Target, an SRPBCC domain-containing protein from Alphaproteobacteria: MRTLQKTLEIDAPPREVWRVLTNPELVREWAAAYEDGLSIRTSWREGEAVVWRSPDGSTRASGAVAAFQPERLLKFDYTHALVADGCAFSESFEITAANSNTVLSMTSGPLNEAAFNALMERAEEALREIKSLAEESAQIRRGR

Starting design, an 87-residue minibinder: SVKDILSDAIEALKGVDDPEVQKIYNILKEALNSDSDEEALKKLKEKLSAKQIDLLMEVAYKEYKKNGGGGSAFFFFFLFLNSLLAS

The two are predicted to dock like this:
Amino acid sequence: MRTLQKTLEIDAPPREVWRVLTNPELVREWAAAYEDGLSIRTSWREGEAVVWRSPDGSTRASGAVAAFQPERLLKFDYTHALVADGCAFSESFEITAANSNTVLSMTSGPLNEAAFNALMERAEEALREIKSLAEESAQIRRGR
Amino acid sequence: SVKDILSDAIEALKGVDDPEVQKIYNILKEALNSDSDEEALKKLKEKLSAKQIDLLMEVAYKEYKKNGGGGSAFFFFFLFLNSLLAS
Repeated sequence: MRTLQKTLEIDAPPREVWRVLTNPELVREWAAAYEDGLSIRTSWREGEAVVWRSPDGSTRASGAVAAFQPERLLKFDYTHALVADGCAFSESFEITAANSNTVLSMTSGPLNEAAFNALMERAEEALREIKSLAEESAQIRRGR
Repeated sequence: SVKDILSDAIEALKGVDDPEVQKIYNILKEALNSDSDEEALKKLKEKLSAKQIDLLMEVAYKEYKKNGGGGSAFFFFFLFLNSLLAS
């Protein structure tokens, strides 16, 4: 069992990165790395549910919001709905301010080797999209 | 659902010529014939060993890589199998 950790620098302030992580319309853009049309449904309240759904309405993953700390930490604890003994893994996004920019760290686990490798590949694509969305938004705001 | 995940996995493994994979394939087909997702999951837990789950993950990952890492069915299948090993 392994823990995935991926860190990247984003030329955007923490508030823009946070918006990309938590605005459902923007989430749909980067979550497409996992499945086209994948959507998040949650109240964003700690202890309350999070559900990821395919475009046909199928539940792809579900769990709870383990942490919601604006511009600092977003964490989900996932349970597989059909596996009776509870949770398999957690996923967290940690934001650290670096001057006017952001260092974003994604951590997920525990993962079997194949799940780790597949998640790493999909997460790399998702993180590139998160970076692009946040930097585009920041660039627009600067030009105004 | 479990049965949607199984259906996708069965299709992906269809062309794999390996006797040990064929045993797993038959177990997946039996689980797909269940009346509910809950019964399908019960059959998988009862009939698949951890060694067989590890082999299934390895083979599925190889098929995933052949497809250039596309195909959402494989990704969620890996997460499902990861949960099964944890249970």

The site spanned a target helix carrying Ala114 to Arg122, strand residues Arg60 and Phe89, and loops around Glu35, His80 and Asn112. The binder met it mainly with helices 4 and 5. All structures and binding outcomes here came from a predictive model, not from measurement. Each step swapped binder residues in the parent sequence, the best design up to then.

Step 1 was Y61M+F76H. Tyr61 lay against target Asn117 and Ala118 and hydrogen-bonded to Glu121, while Phe76 touched target Glu35, Leu38 and Arg60. With these swaps, predicted affinity decreased. No reliable complex emerged. Methionine lacks tyrosine's hydroxyl, but either swap could have been responsible.

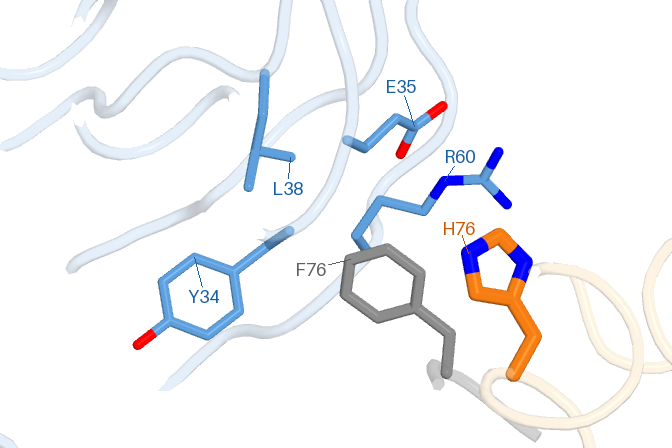
F76H near target Glu35, Leu38 and Arg60, with the old side chain gray, the new one orange and target residues blue. In every panel, a dashed line is a polar contact in that particular model; the text follows the consensus of the predictions, so the two can differ.

Step 2 was G69K+L79M. The backbone of loop residue Gly69 hydrogen-bonded to target Arg122, and Leu79 in helix 5 rested on target Phe89. Per the model, the pair probably enhanced recognition, and it entered the parent sequence. Lys69 formed a salt bridge with target Glu125, Met79 kept the Phe89 contact, and binder Asp8 paired with target Arg60. The added charge pairing may have helped, though neither swap was tested alone.

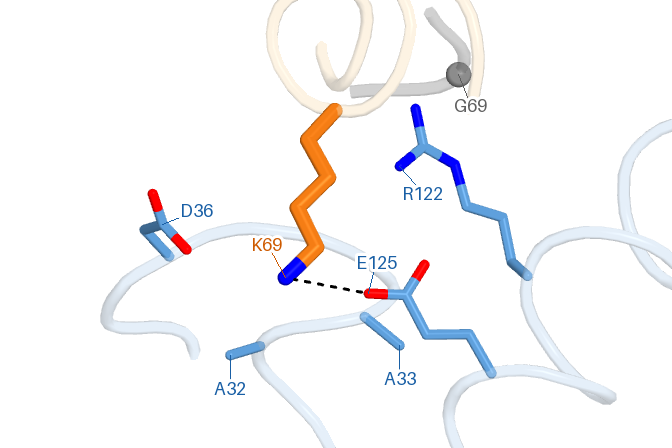
G69K near target Arg122 and Glu125.

Step 3 was D4T+M79Y. Asp4 in helix 1 touched target Ser58, and Met79 touched target Phe89. The predicted consequence was much worse binding. The model could not place the binder reliably. A rigid tyrosine ring may not have fitted where aliphatic side chains had.

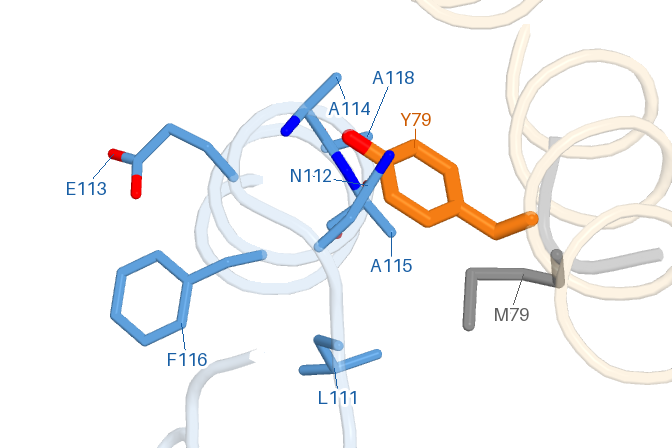
M79Y near target Leu111, Ala115 and Ala118.

Step 4 was F78Y+F80Y, both in helix 5. Phe78 covered target Ala114 and Ala118, and Phe80 leaned on target His80. The model suggested far lower affinity than before. The binding mode was unresolved, and burying either new hydroxyl may have been costly.

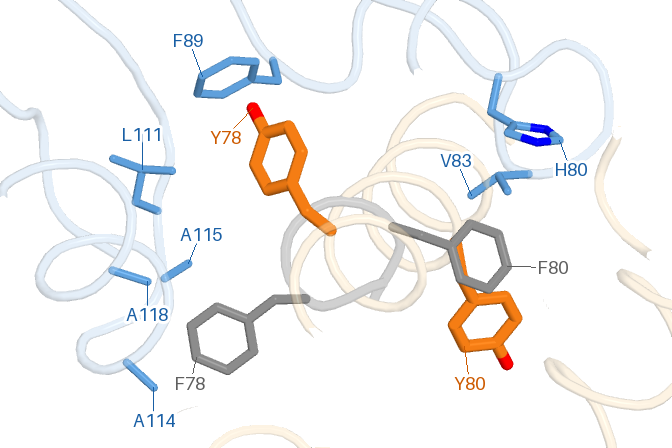
F78Y+F80Y near target His80, Val83, Ala114 and Ala118.

Step 5 was L41I+F75L. Leu41 in helix 3 contacted target His80 and Leu82, while Phe75 in helix 5 sat among target Tyr34, Ala118, Leu119 and Arg122. Predicted binding moved downward. Ile41 retained only Leu82, Leu75 reached only Tyr34 and Leu119, and the Asp8 salt bridge disappeared. Thinner packing at either position could explain the decline.

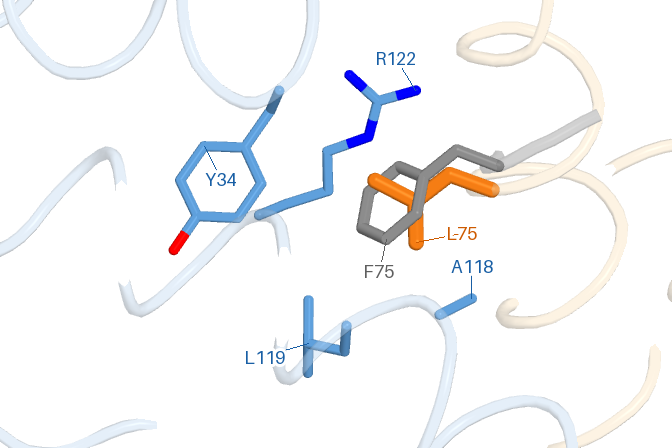
F75L among target Tyr34, Ala118, Leu119 and Arg122.

Step 6 was S72K+L84A, both in helix 5. Ser72 touched target Glu35, whereas Leu84 had no consistent target partner. With these swaps, expected affinity fell sharply. No trustworthy pose remained. Lysine may have been too long despite its complementary charge, or alanine may have weakened the binder's own packing.

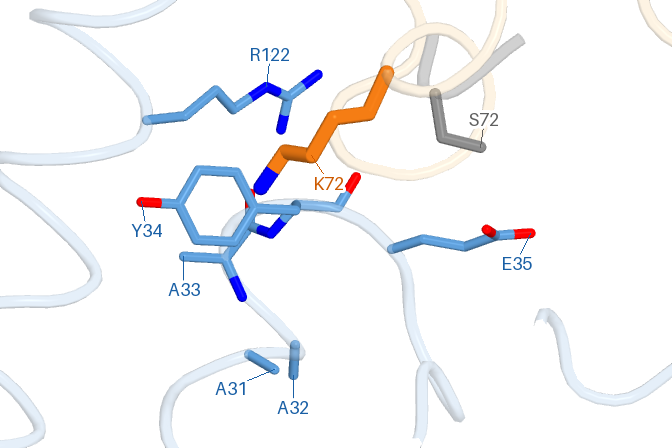
S72K near target Tyr34, Glu35 and Arg122.

Step 7 was D4S+K69H. Asp4 lay against target Ser58, and Lys69 paired with target Glu125. Per the model, the pair probably impaired recognition. The docking was uncertain. Histidine, shorter and mostly neutral, would be a poor salt-bridge partner, although the Asp4 swap could also have mattered.

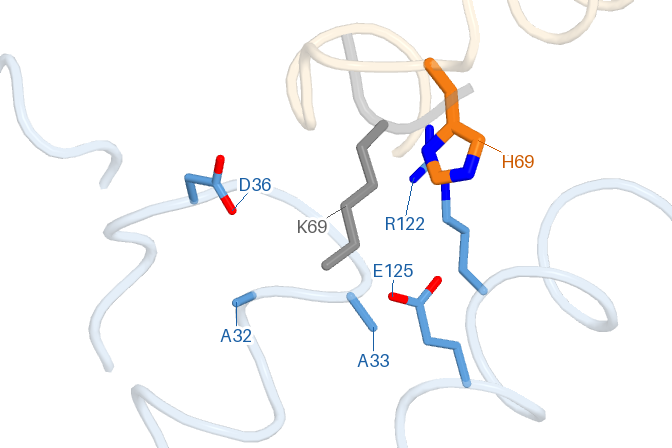
K69H near target Arg122 and Glu125.

Step 8 was I5T+M79P. Ile5 in helix 1 grazed target Arg60, and Met79 rested on target Phe89. Binding worsened greatly in the prediction. The model found no dependable arrangement. Proline lacks a backbone NH and plausibly disrupted helix 5.

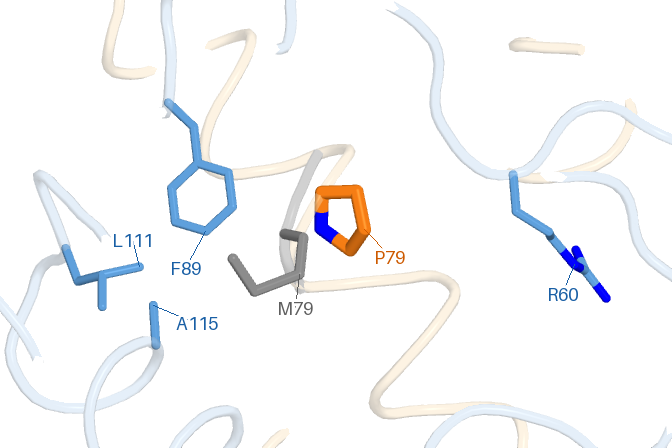
M79P near target Phe89, Leu111 and Ala115.

Step 9 was F76W+N82Y. Phe76 touched target Glu35, Leu38 and Arg60. Asn82, also in helix 5, hydrogen-bonded to the backbone of target Pro110 and Asn112 and lay against Leu111 and Ala115. The model put affinity far below the parent's. The complex was poorly defined. Both swaps added bulk, and tyrosine probably could not reproduce the amide's hydrogen bonds.

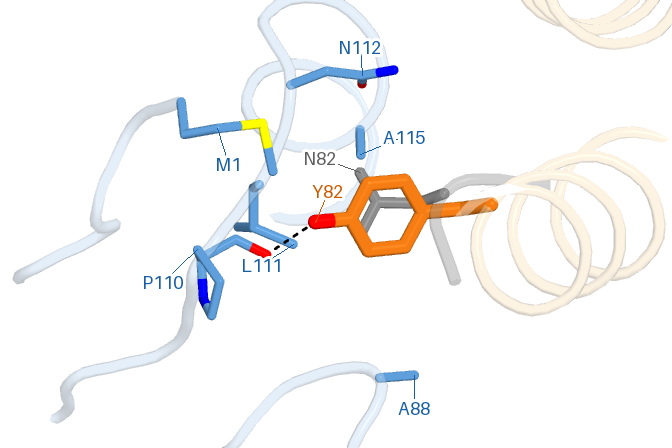
N82Y near target Pro110, Leu111, Asn112 and Ala115.

Step 10 was F80H alone, at the binder ring that leaned on target His80. Predicted binding went steeply downward. No convincing pose was found. Together with the tyrosine variant, this suggested that the position favored a nonpolar ring.

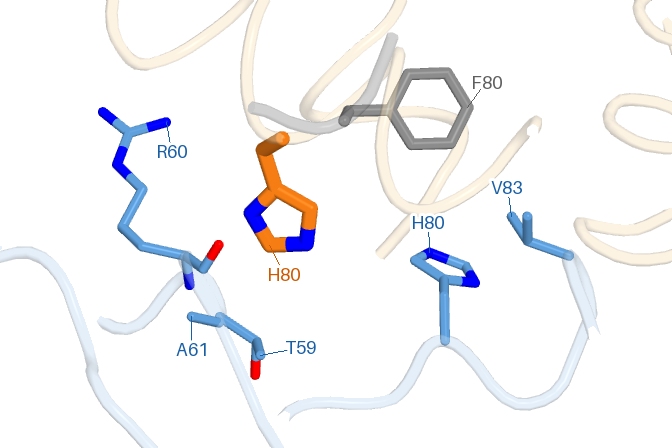
F80H near target His80 and Val83.

Step 11 was E38N+S83E. Glu38 in helix 3 contacted target Leu82, and Ser83 in helix 5 brushed target Val83 and Ala88. With these swaps, computed affinity dropped heavily. The binder's placement was unreliable. A carboxylate beside those nonpolar residues may have been unfavorable.

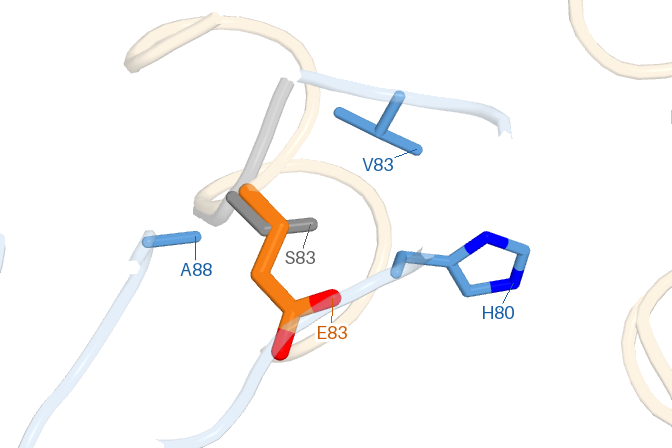
S83E near target His80, Val83 and Ala88.

Step 12 was K69H+F75W. Lys69 paired with target Glu125, and Phe75 nestled among target Tyr34, Ala118, Leu119 and Arg122. Per the model, recognition was probably severely impaired. No clear binding mode survived. The decline exceeded that of step 7, which shared K69H, hinting that tryptophan overfilled the space.

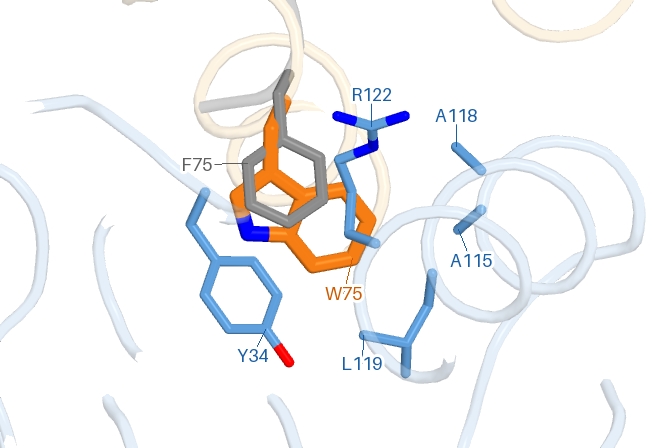
F75W among target Tyr34, Ala118, Leu119 and Arg122.

Step 13 was F78Q+S83A. Phe78 covered target Ala114 and Ala118, while Ser83 skimmed target Val83 and Ala88. The predicted consequence was weaker binding. Ala83 settled against target His80 and Val83, but Gln78 touched only Ala114, and the Asp8 salt bridge was lost. A polar amide was probably a poor match for the alanine methyl groups.

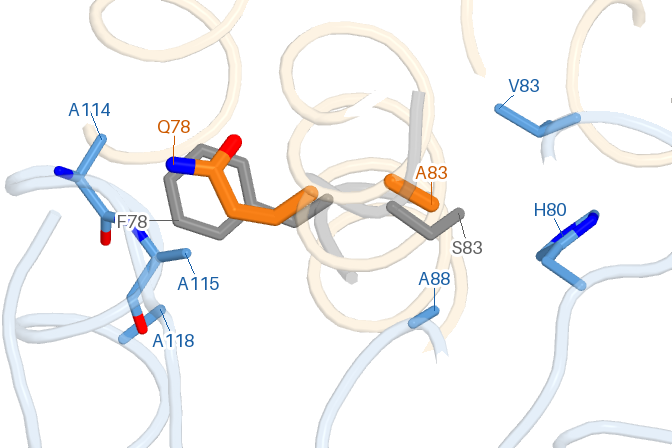
F78Q+S83A near target His80, Val83, Ala114 and Ala118.

Step 14 was K45Y+S72Y. Lys45 in helix 3 grazed target Leu82, and Ser72 touched target Glu35. The model suggested much lower affinity than before. The pose was indeterminate. As in step 6, a large residue at 72 may have crowded the Glu35 loop, though both tests included another swap.

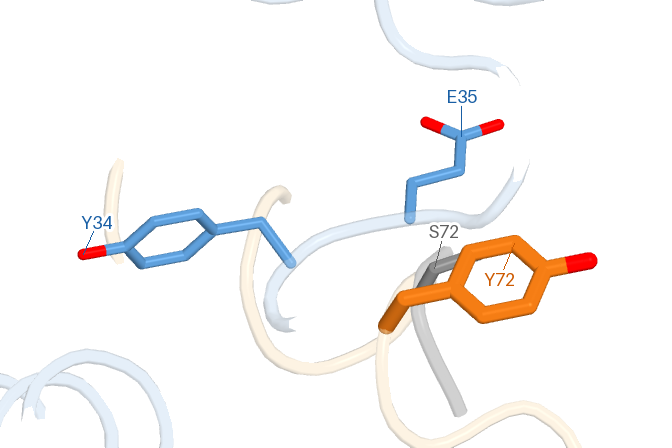
S72Y near target Tyr34 and Glu35.

Step 15 was Y64L+F76V. Tyr64 in helix 4 packed against and hydrogen-bonded to target Ala118 and Arg122, reaching the former's backbone. Phe76 contacted target Glu35, Leu38 and Arg60. Predicted binding headed sharply downward. The model gave no dependable complex. Leucine could not supply those hydrogen bonds, and short, branched valine suits helices poorly.

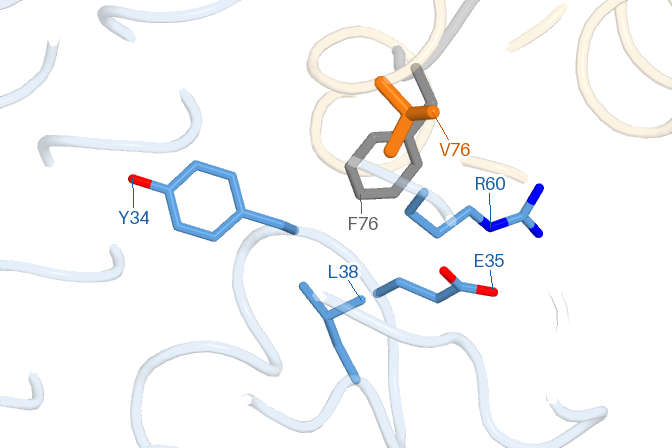
F76V near target Glu35, Leu38 and Arg60.

Step 16 was F78M alone, at the ring covering target Ala114 and Ala118. With this swap, predicted affinity rose greatly, and Met78 joined the parent sequence. It touched the same alanines. Binder Tyr61 gained contact with target Ala114 and binder Ala86 with target Ala88, while the Asp8 salt bridge was lost. The contacts did not explain so large a gain. Methionine may have molded to the surface better than a ring while staying less polar than glutamine.

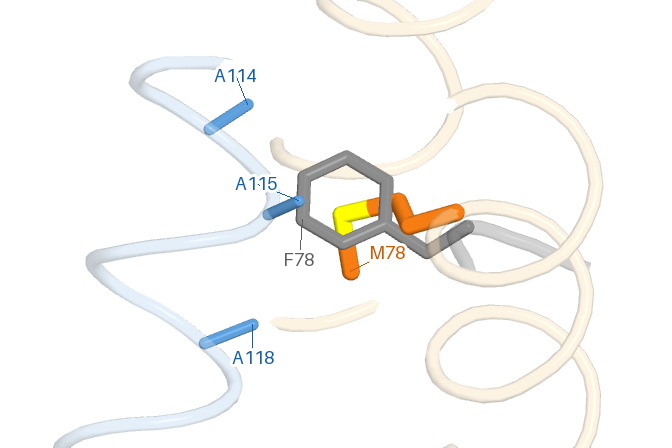
F78M near target Ala114, Ala115 and Ala118.

Step 17 was F76E alone, at the ring touching target Glu35, Leu38 and Arg60. Per the model, it probably damaged recognition badly. The binder had no well-defined position. Repulsion from Glu35 may have outweighed any attraction to Arg60.

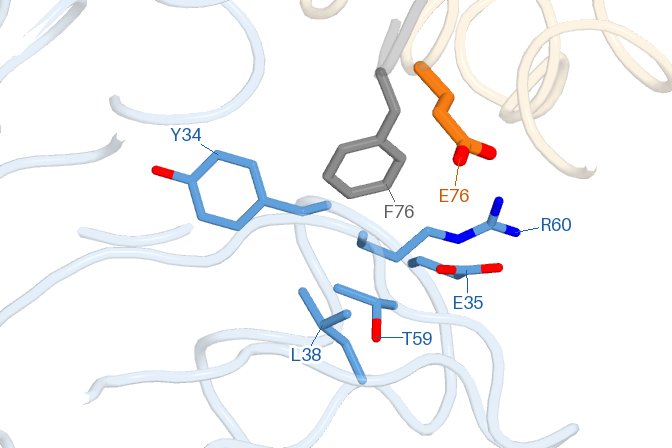
F76E near target Glu35, Leu38 and Arg60.

Step 18 was D54E+F76K. Asp54 in helix 4 grazed target Asn112, and Phe76 lay against target Glu35, Leu38 and Arg60. Binding improved in the prediction, and both swaps were carried forward. Glu54 still only brushed Asn112, and Lys76 rested on Arg60. Binder Ser72 gained a hydrogen bond to target Glu35, Phe74 reached target Ala118 and Met79 reached target Leu111, while Tyr61 and Tyr64 shed some contacts. Lysine's long chain may have preserved packing while its charge suited nearby Glu35, but no salt bridge appeared there and its contribution was not isolated.

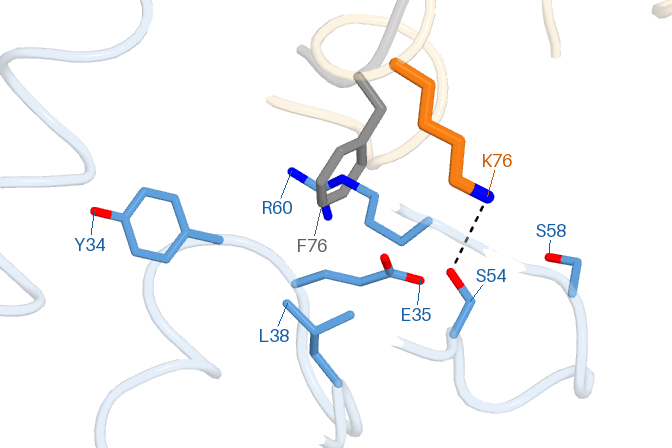
F76K near target Glu35, Leu38 and Arg60.

Step 19 was E58L alone, at a helix 4 residue that only skimmed target Ala114. The model left affinity far lower than before. No credible pose emerged, and so faint a contact did not explain the loss.

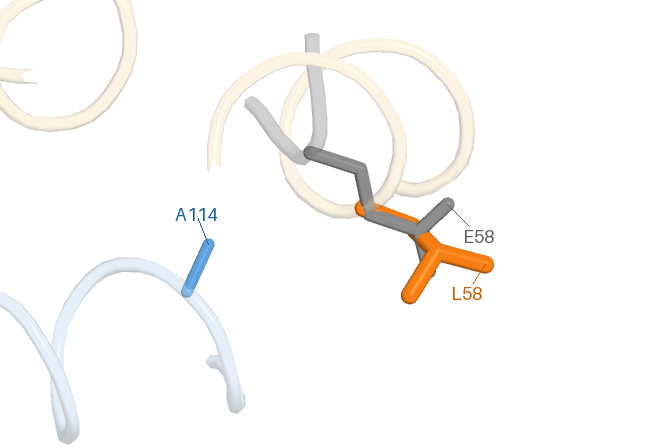
E58L near target Ala114.

The best design came from step 18 and carried D54E+G69K+F76K+F78M+L79M. It was predicted to bind far better than the starting design, with a confidently modelled interface.

Final sequence: SVKDILSDAIEALKGVDDPEVQKIYNILKEALNSDSDEEALKKLKEKLSAKQIELLMEVAYKEYKKNGKGGSAFFKFMMFLNSLLAS

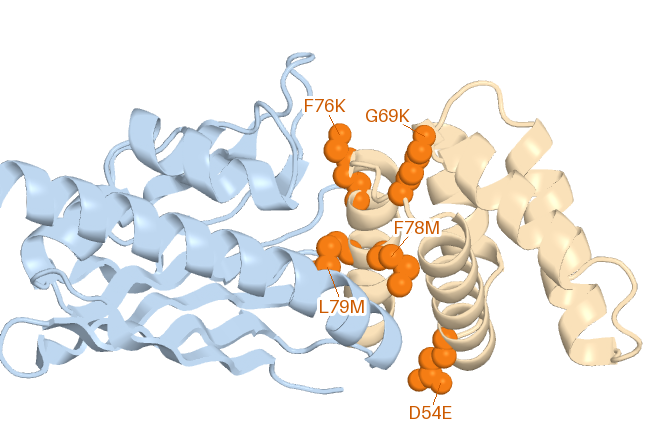
The whole final complex, with the target pale blue, the binder pale orange and side chains that differ from the start as orange spheres.

The predictions favored an interface carried by binder helix 5, with Phe75 against target Ala118, Leu119 and Arg122, flexible Met78 on target Ala114, Met79 on target Phe89 and Leu111, and nonpolar Phe80 against target His80, Leu82 and Val83. Small polar residues supplied hydrogen bonds, Ser72 to target Glu35 and Asn82 to the backbone of target Pro110 and Asn112. From helix 4, Tyr61 covered target Asn117 and Ala118 and Lys65 paired with target Glu121, while helix 3 gathered around target Leu82. Lysines at binder positions 69 and 76 were favored within paired swaps, although the Lys69 salt bridge was absent from the final interface.

The clearest things to avoid, each predicted from a single swap, were glutamate at binder position 76, histidine at 80 and leucine at 58. Paired swaps argued less firmly against bulk at 72 and 82, resizing Phe75, polar groups at 78, tyrosine or proline at 79, and glutamate at 83.